# Reading a nanobody's interface with an archaeal aspartic protease

The target is a clan AA aspartic protease from Archaea, possibly a single domain of it: MNPYFLDDIPVLEVIIKNPVMNKVFPSEGTVIAILDTGFEGFLLIPEDVFKQLSFDELSLEQRELILANSLSIRSTGTFGEVVIPSLKNRFDGFIETIKGIEEIVVGTELIEKLRLTLDYCTRRIEVKSCKEV

The starting binder is a 118-residue nanobody: QVQLQESGGGLVQPGGSLRLSCIASGRLEDIYYIGWFRQVPGKERTFVSGISWSNDPLYYVNSVKGRFTISRDRAKNTVYLQMNSLKPEDTAVYYCAAQDDDDEEWYWGQGTQVTVSS

The site combines strands of the target, carrying Lys17, Asn22, Phe79, Glu81, Arg90 and Asp92, with loop residues Pro19 to Met21 and the stretch from Asp56 to Ser59. Numbering is sequential along each chain, without an antibody scheme. Mutations are always in the binder, and the residues they touch are the target's. Each mutant is built on the current lead and compared with it. All structures and binding effects here are computed estimates, untested by experiment.

## Around Glu81, Arg90 and Asp92

The binder's Tyr32 rests against Arg90 and hydrogen-bonds to its backbone, while its Glu104 makes no lasting contact. What does Y32K + E104D do? Predicted affinity is higher, and this becomes the current lead. Lys32 forms a salt bridge with Glu81, and Asp104 another with Lys17. Together these probably outweigh placing a lysine near the positive Lys17 and Arg90.

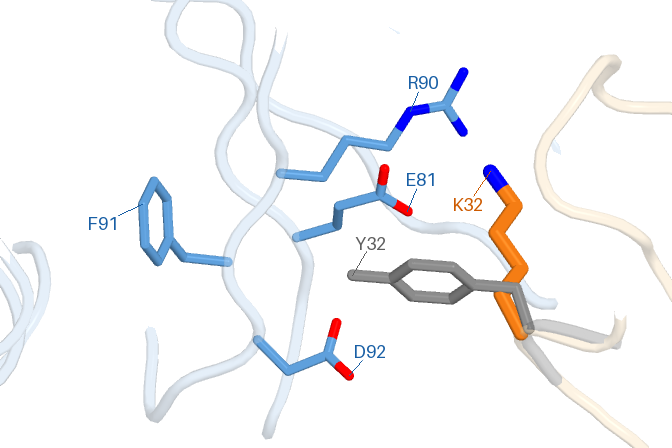
Y32K near Glu81, Arg90 and Asp92, with the old side chain gray, the new one orange and target residues blue. Each close-up shows one of several predicted models, with close polar atoms joined by dashes; the text goes by what most predictions agree on, which may be fewer bonds.

The binder's Tyr33 lies against Pro19 and Asp92 and hydrogen-bonds to Glu81 and Asp92. How does Y33S fare? It is predicted to be very harmful. Serine, apparently too short here, keeps none of these contacts, and the binder's Ser52 loses its bond to Asp92.

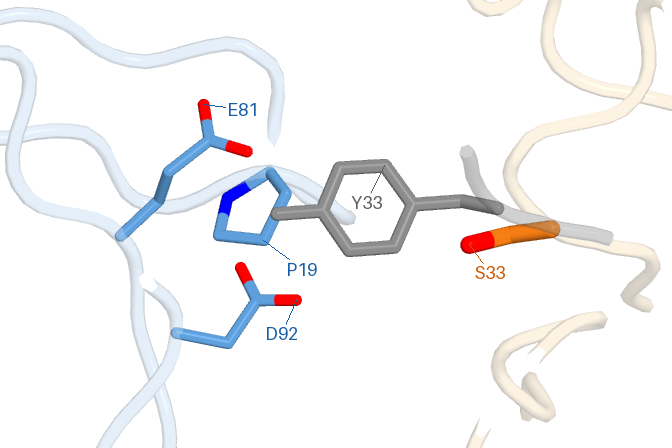
Y33S beside Pro19, Glu81 and Asp92.

What about Y33N + P57A + D101I, which replaces that tyrosine, a proline on Phe79 and an aspartate grazing Arg90? This combination is predicted to be helpful and takes the lead. Asn33 only brushes the target, but Ala57 keeps Phe79, Ile101's backbone bonds to Arg90, and the binder's Gln99 bonds to Asn22 and the Pro19 backbone. These gains may compensate for the lost ring.

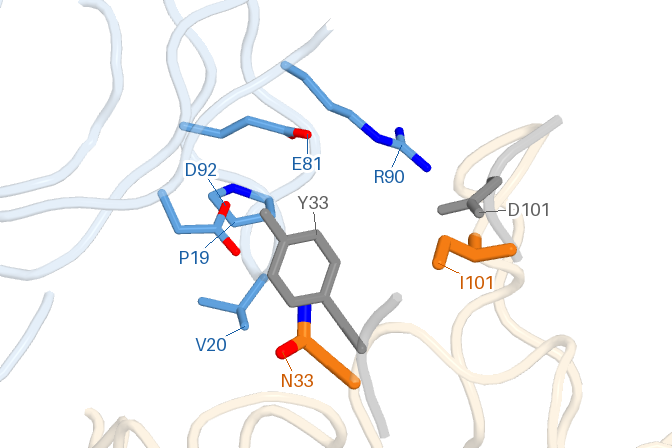
Y33N and D101I with Pro19, Val20, Glu81, Arg90 and Asp92.

## The Phe79 surface

The binder's Asn55 now hardly reaches Asp92. What follows from N55I? Predicted affinity is higher, giving a new lead. Ile55 packs against Phe79 and Asp92, and the neighboring Ser54 gains a hydrogen bond to Asp92. A branched, nonpolar side chain seems well suited to covering the aromatic ring.

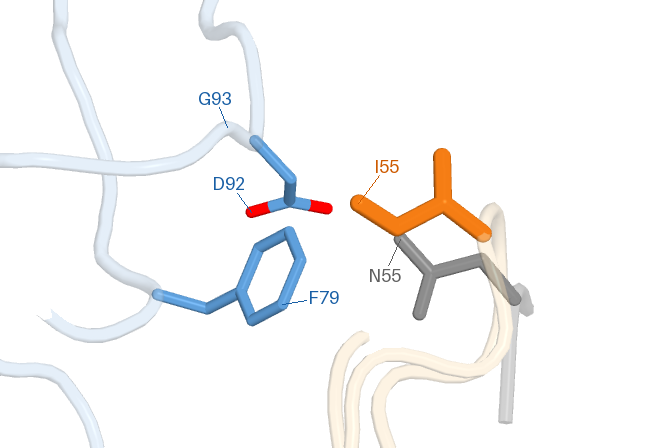
N55I beside Phe79 and Asp92.

I55L + Q99H + D104S changes that isoleucine, the glutamine on Pro19 and the aspartate paired with Lys17. How does it compare? Predicted affinity is much lower. Leu55 misses Phe79, His99 only skims Pro19 and Asn22, and Ser104 loses the salt bridge, although the binder's Asp103 takes it over. Any of these losses could contribute.

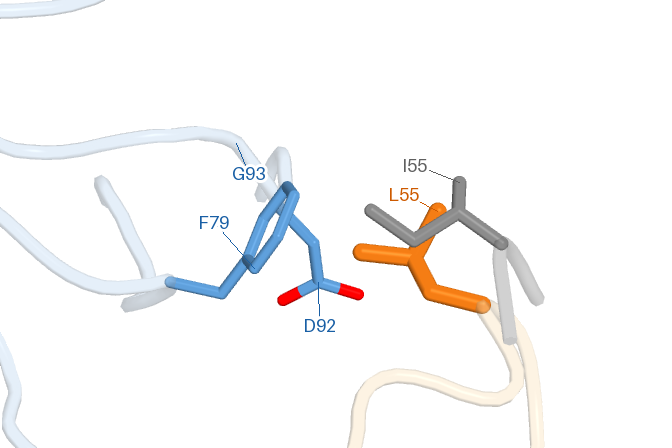
I55L beside Phe79 and Asp92.

## Pro19 to Asn22 and the neighboring strands

The binder's Asn33 grazes Pro19, and its Trp106 lies on Val20 and bonds to Asn22. What happens with N33S + W106Y? The pair is predicted to be very harmful. Tyr106 bonds to the Val20 backbone, but Ser33 finds no partner and Gln99 stops packing against Pro19, probably leaving this loop poorly covered.

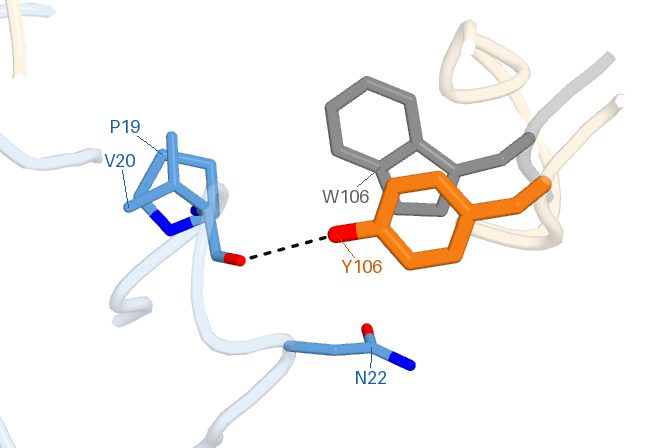
W106Y with Pro19, Val20 and Asn22.

And L28T + N33S + Q99I, where Leu28 has no stable contact and both Asn33 and Gln99 meet Pro19? This is predicted to be harmless, and the lead stays. Ser33 bonds to the Pro19 backbone and touches Val20, while Ile99 covers Val20 and Asn22. Lost bonds from the binder's Asn62 to the target's Asp56 and Glu57 may offset this.

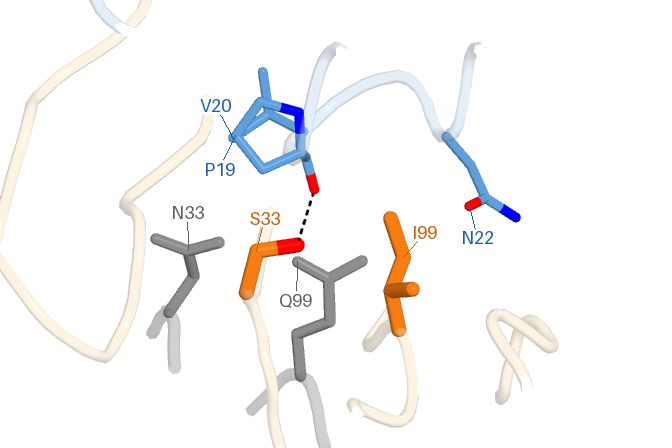
Q99I and N33S with Pro19, Val20 and Asn22.

In the binder, Ser52 brushes Asp92, Leu58 brushes Phe79, and Tyr59 rests on Val20 and Phe79. Does S52K + L58M + Y59I shift the balance? Predicted affinity is about the same, so it is not kept. Lys52 pairs with Asp92 but sits near the positive Arg90, Met58 makes no contact, and Ile59 trades Val20 for the target's Leu58. Gains and losses plausibly cancel.

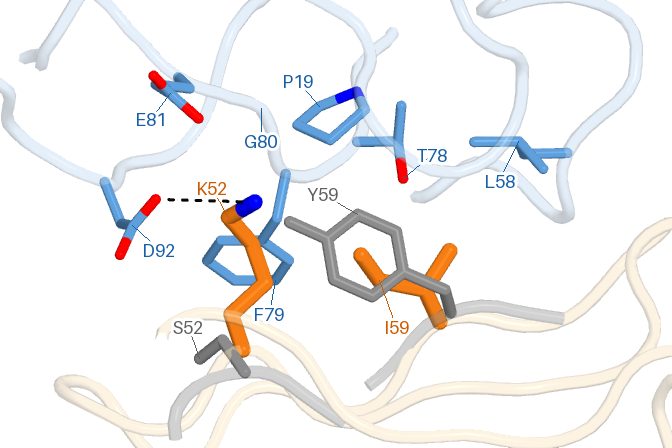
Y59I and S52K with target residues including Leu58, Phe79 and Asp92.

What does N33S do alone, replacing the asparagine that grazes Pro19? It is predicted to be harmful. Serine holds no contact, and the binder loses Gln99's packing on Pro19 and Trp106's bond to Asn22. Asn33 may have been supporting its neighbors.

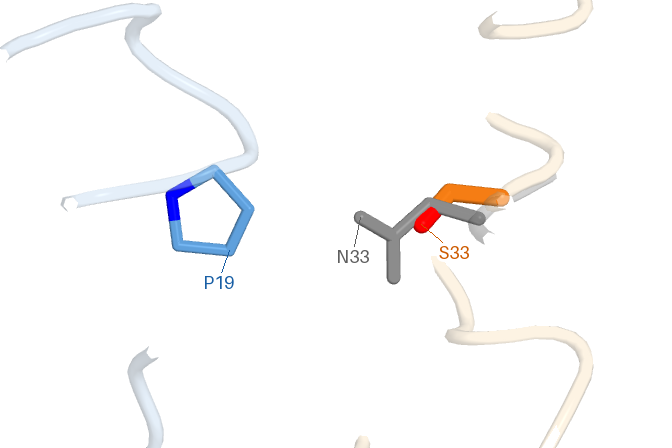
N33S near Pro19.

K32L + W53G + Q99I replaces the lysine paired with Glu81, a tryptophan without contacts and the glutamine on Pro19. What results? Predicted affinity is far lower. Leu32 loses touch with the target, Gly53 hardly meets Asp92, and Ile99 reaches only Asn22. The missing salt bridge is one likely cost, and glycine may also loosen the binder's loop.

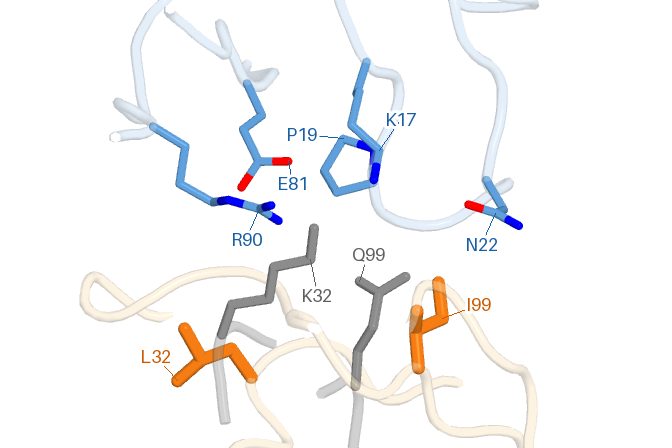
K32L and Q99I with Lys17, Pro19, Asn22, Glu81 and Arg90.

Asn33, Gln99 and Trp106 of the binder all face the Pro19 to Asn22 stretch. How does N33S + Q99I + W106Y do? It is predicted to be helpful and becomes the lead. Ser33 bonds to the Pro19 backbone and touches Val20, Ile99 covers Val20 and Asn22, and Tyr106 lies against Asn22. Since the same mutant without Q99I was predicted to be very harmful, isoleucine appears to let the two smaller residues fit.

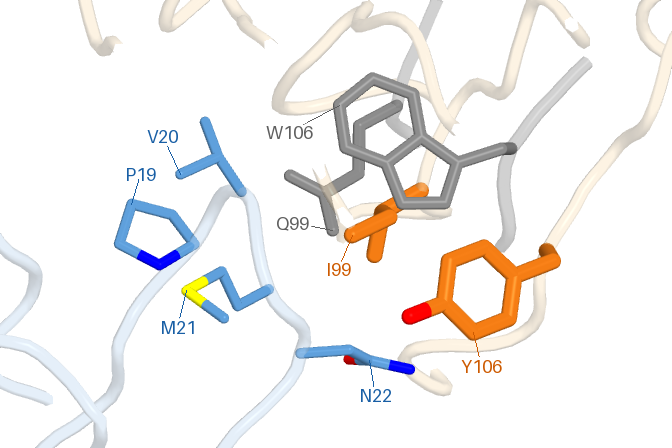
Q99I and W106Y with Pro19, Val20, Met21 and Asn22.

## The rim and the charged residues

Neither Leu28 nor Asp103 of the binder has a lasting contact. Does L28T + D103T matter? It is predicted to be harmless and is not carried forward. Neither threonine engages the target, which probably explains the tolerance, although Ser33 slips off Val20.

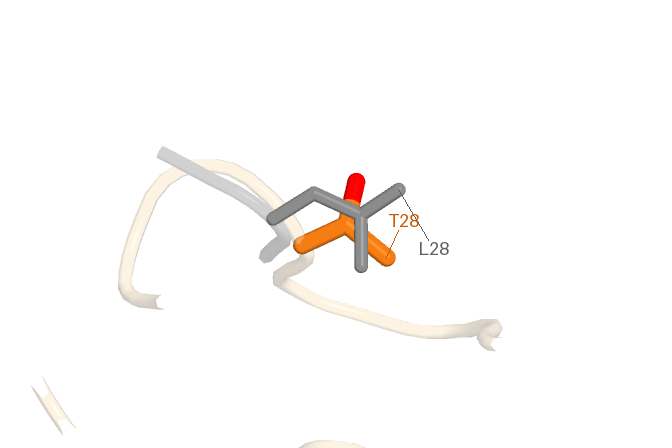
L28T, with no target residue close enough to draw.

S33R + A57T + D102E alters the serine on Pro19 and Val20, the alanine on Phe79 and an aspartate grazing Arg90. What is the effect? Predicted affinity is much lower. Arg33 gains a salt bridge with Glu81 and Thr57 keeps Phe79, while Glu102 touches nothing. However, the bond to Pro19's backbone disappears and Ile55 leaves Phe79, suggesting that arginine's bulk disturbs the fit.

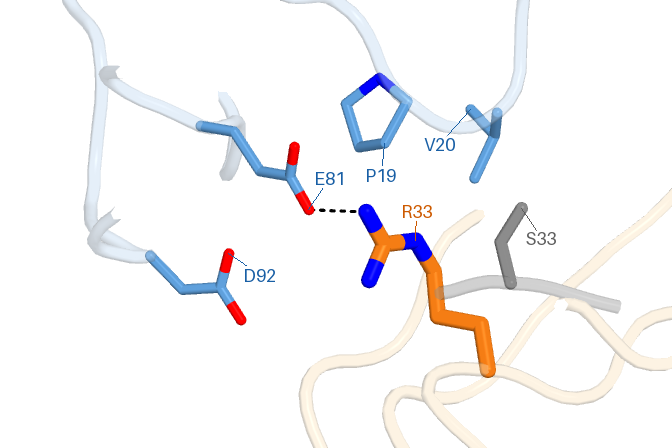
S33R with Pro19, Val20, Glu81 and Asp92.

The binder's Lys32 meets Glu81 and Pro19, its Gly50 skims Val20, and its Tyr106 lies on Asn22. Where does K32R + G50S + Y106F lead? It is predicted to be very harmful. Arg32 retains the salt bridge but leaves Pro19, Ser50 presses against Val20, and Phe106 stays on Asn22. Ser33 loses both its contacts, so even these modest changes may displace the target's loop.

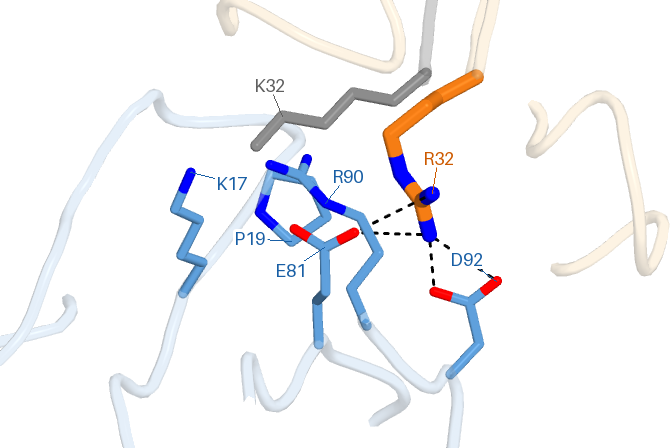
K32R with Lys17, Pro19, Glu81, Arg90 and Asp92.

What of S33R + I99Q + D104T, replacing the serine on Pro19, the isoleucine on Val20 and Asn22, and the aspartate bound to Lys17 and Asn22? Predicted affinity is far lower. Arg33 pairs with Glu81 and Asp92, and Gln99 bonds to the Pro19 backbone, but neither covers Val20, and Thr104 is unengaged. Extra salt bridges apparently cannot replace the close packing.

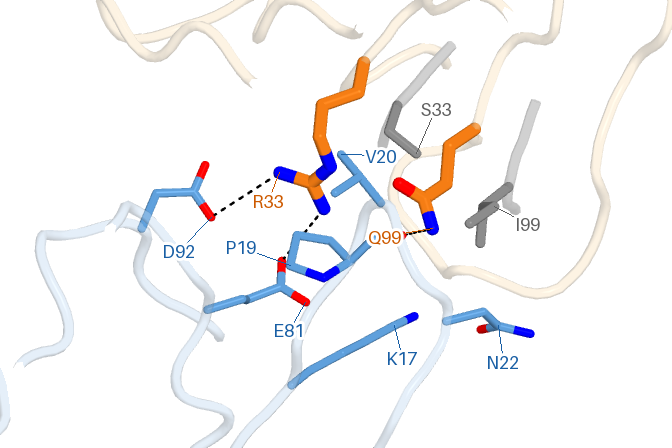
S33R and I99Q with Pro19, Val20, Asn22, Glu81 and Asp92.

## Packing across the site

The binder's Ile55 covers Phe79 and Asp92, its Ile101 meets Arg90, and its Asp104 holds Lys17 and Asn22. How does I55N + I101L + D104I fare? It is predicted to be very harmful. Asn55 makes only glancing contact, Leu101 stays on Arg90 without the backbone bond, and Ile104 has no partner. Undoing the favorable N55I probably explains part of this.

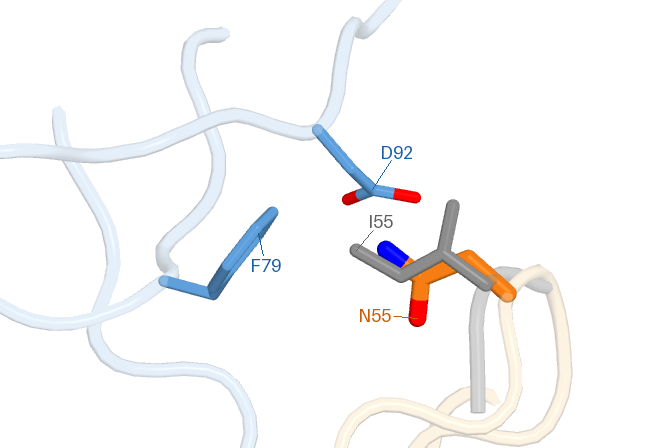
I55N beside Phe79 and Asp92.

The binder's Tyr106 rests on Asn22. What does Y106R alone do? Predicted affinity is much lower. Arginine bonds to the Pro19 backbone but abandons Asn22, and Ser33 loses Val20. A flexible, charged chain seems a poor substitute for a ring here.

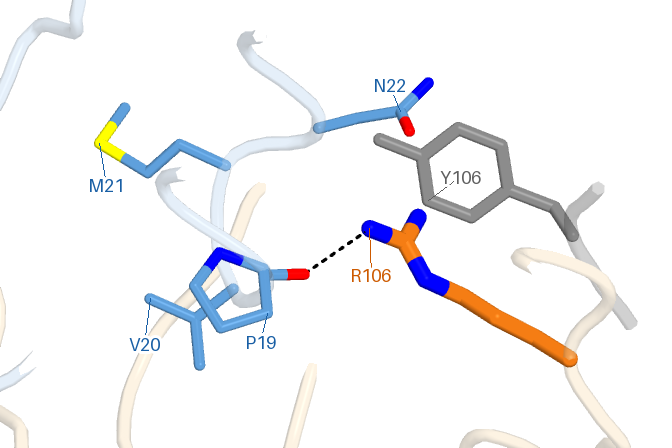
Y106R with Pro19, Val20, Met21 and Asn22.

Glu29, Ser52 and Trp53 of the binder currently lack stable contacts. What comes of E29D + S52L + W53V? The set is predicted to be helpful and takes the lead. Leu52 packs between Pro19 and Asp92, while Asp29 and Val53 remain unengaged and Ile101 loses its backbone bond. Filling that space is a plausible reason, though leucine's share is not isolated.

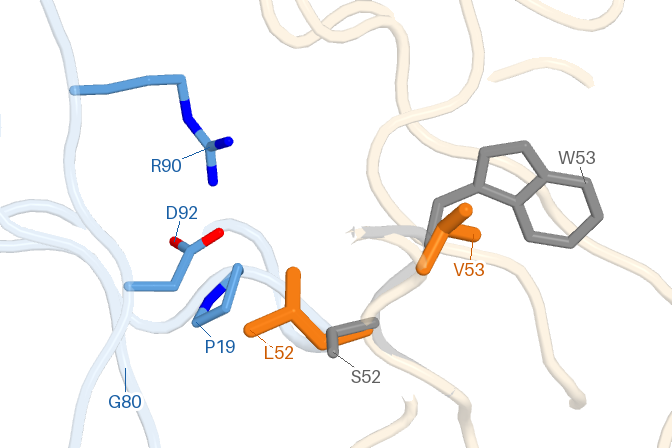
S52L and W53V with Pro19, Gly80, Arg90 and Asp92.

## What this target wants

That mutant is the best overall, with a confidently modeled interface and much higher predicted affinity than the start: QVQLQESGGGLVQPGGSLRLSCIASGRLDDIKSIGWFRQVPGKERTFVSGILVSIDALYYVNSVKGRFTISRDRAKNTVYLQMNSLKPEDTAVYYCAAIDIDDDEYYWGQGTQVTVSS

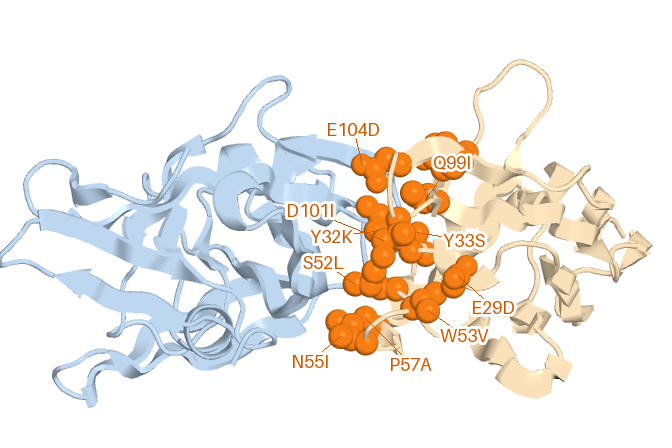
The final complex, with the target pale blue, the binder pale orange and side chains that differ from the start as orange spheres.

The predictions favor close, largely nonpolar packing. On the binder, that means isoleucine at 55 over Phe79, isoleucine at 99 over Val20 and Asn22, and probably leucine at 52 against Pro19 and isoleucine at 101 against Arg90. Serine at 33 and tyrosine at 106 are favored as a set with Ile99. Around this packing, Lys32 and Asp104 complement the target's Glu81 and Lys17, and Ser54 bonds to its Asp92.

The binder's Phe47 and Tyr59 cover the target's Val20 and Leu58, while its Tyr60, Asn62 and Lys65 hold the Asp56 to Ser59 stretch. Of these, only Tyr59 was varied, so their importance is inferred from contacts.

The predictions argue against arginine at 106 and against serine at 33 without Ile99. Mutants with arginine at 33, or without Lys32 or Asp104 once those were in place, also fared poorly, though always alongside other mutations. Above all, they disfavor buying a salt bridge or hydrogen bond at the cost of the fit around Pro19 to Asn22.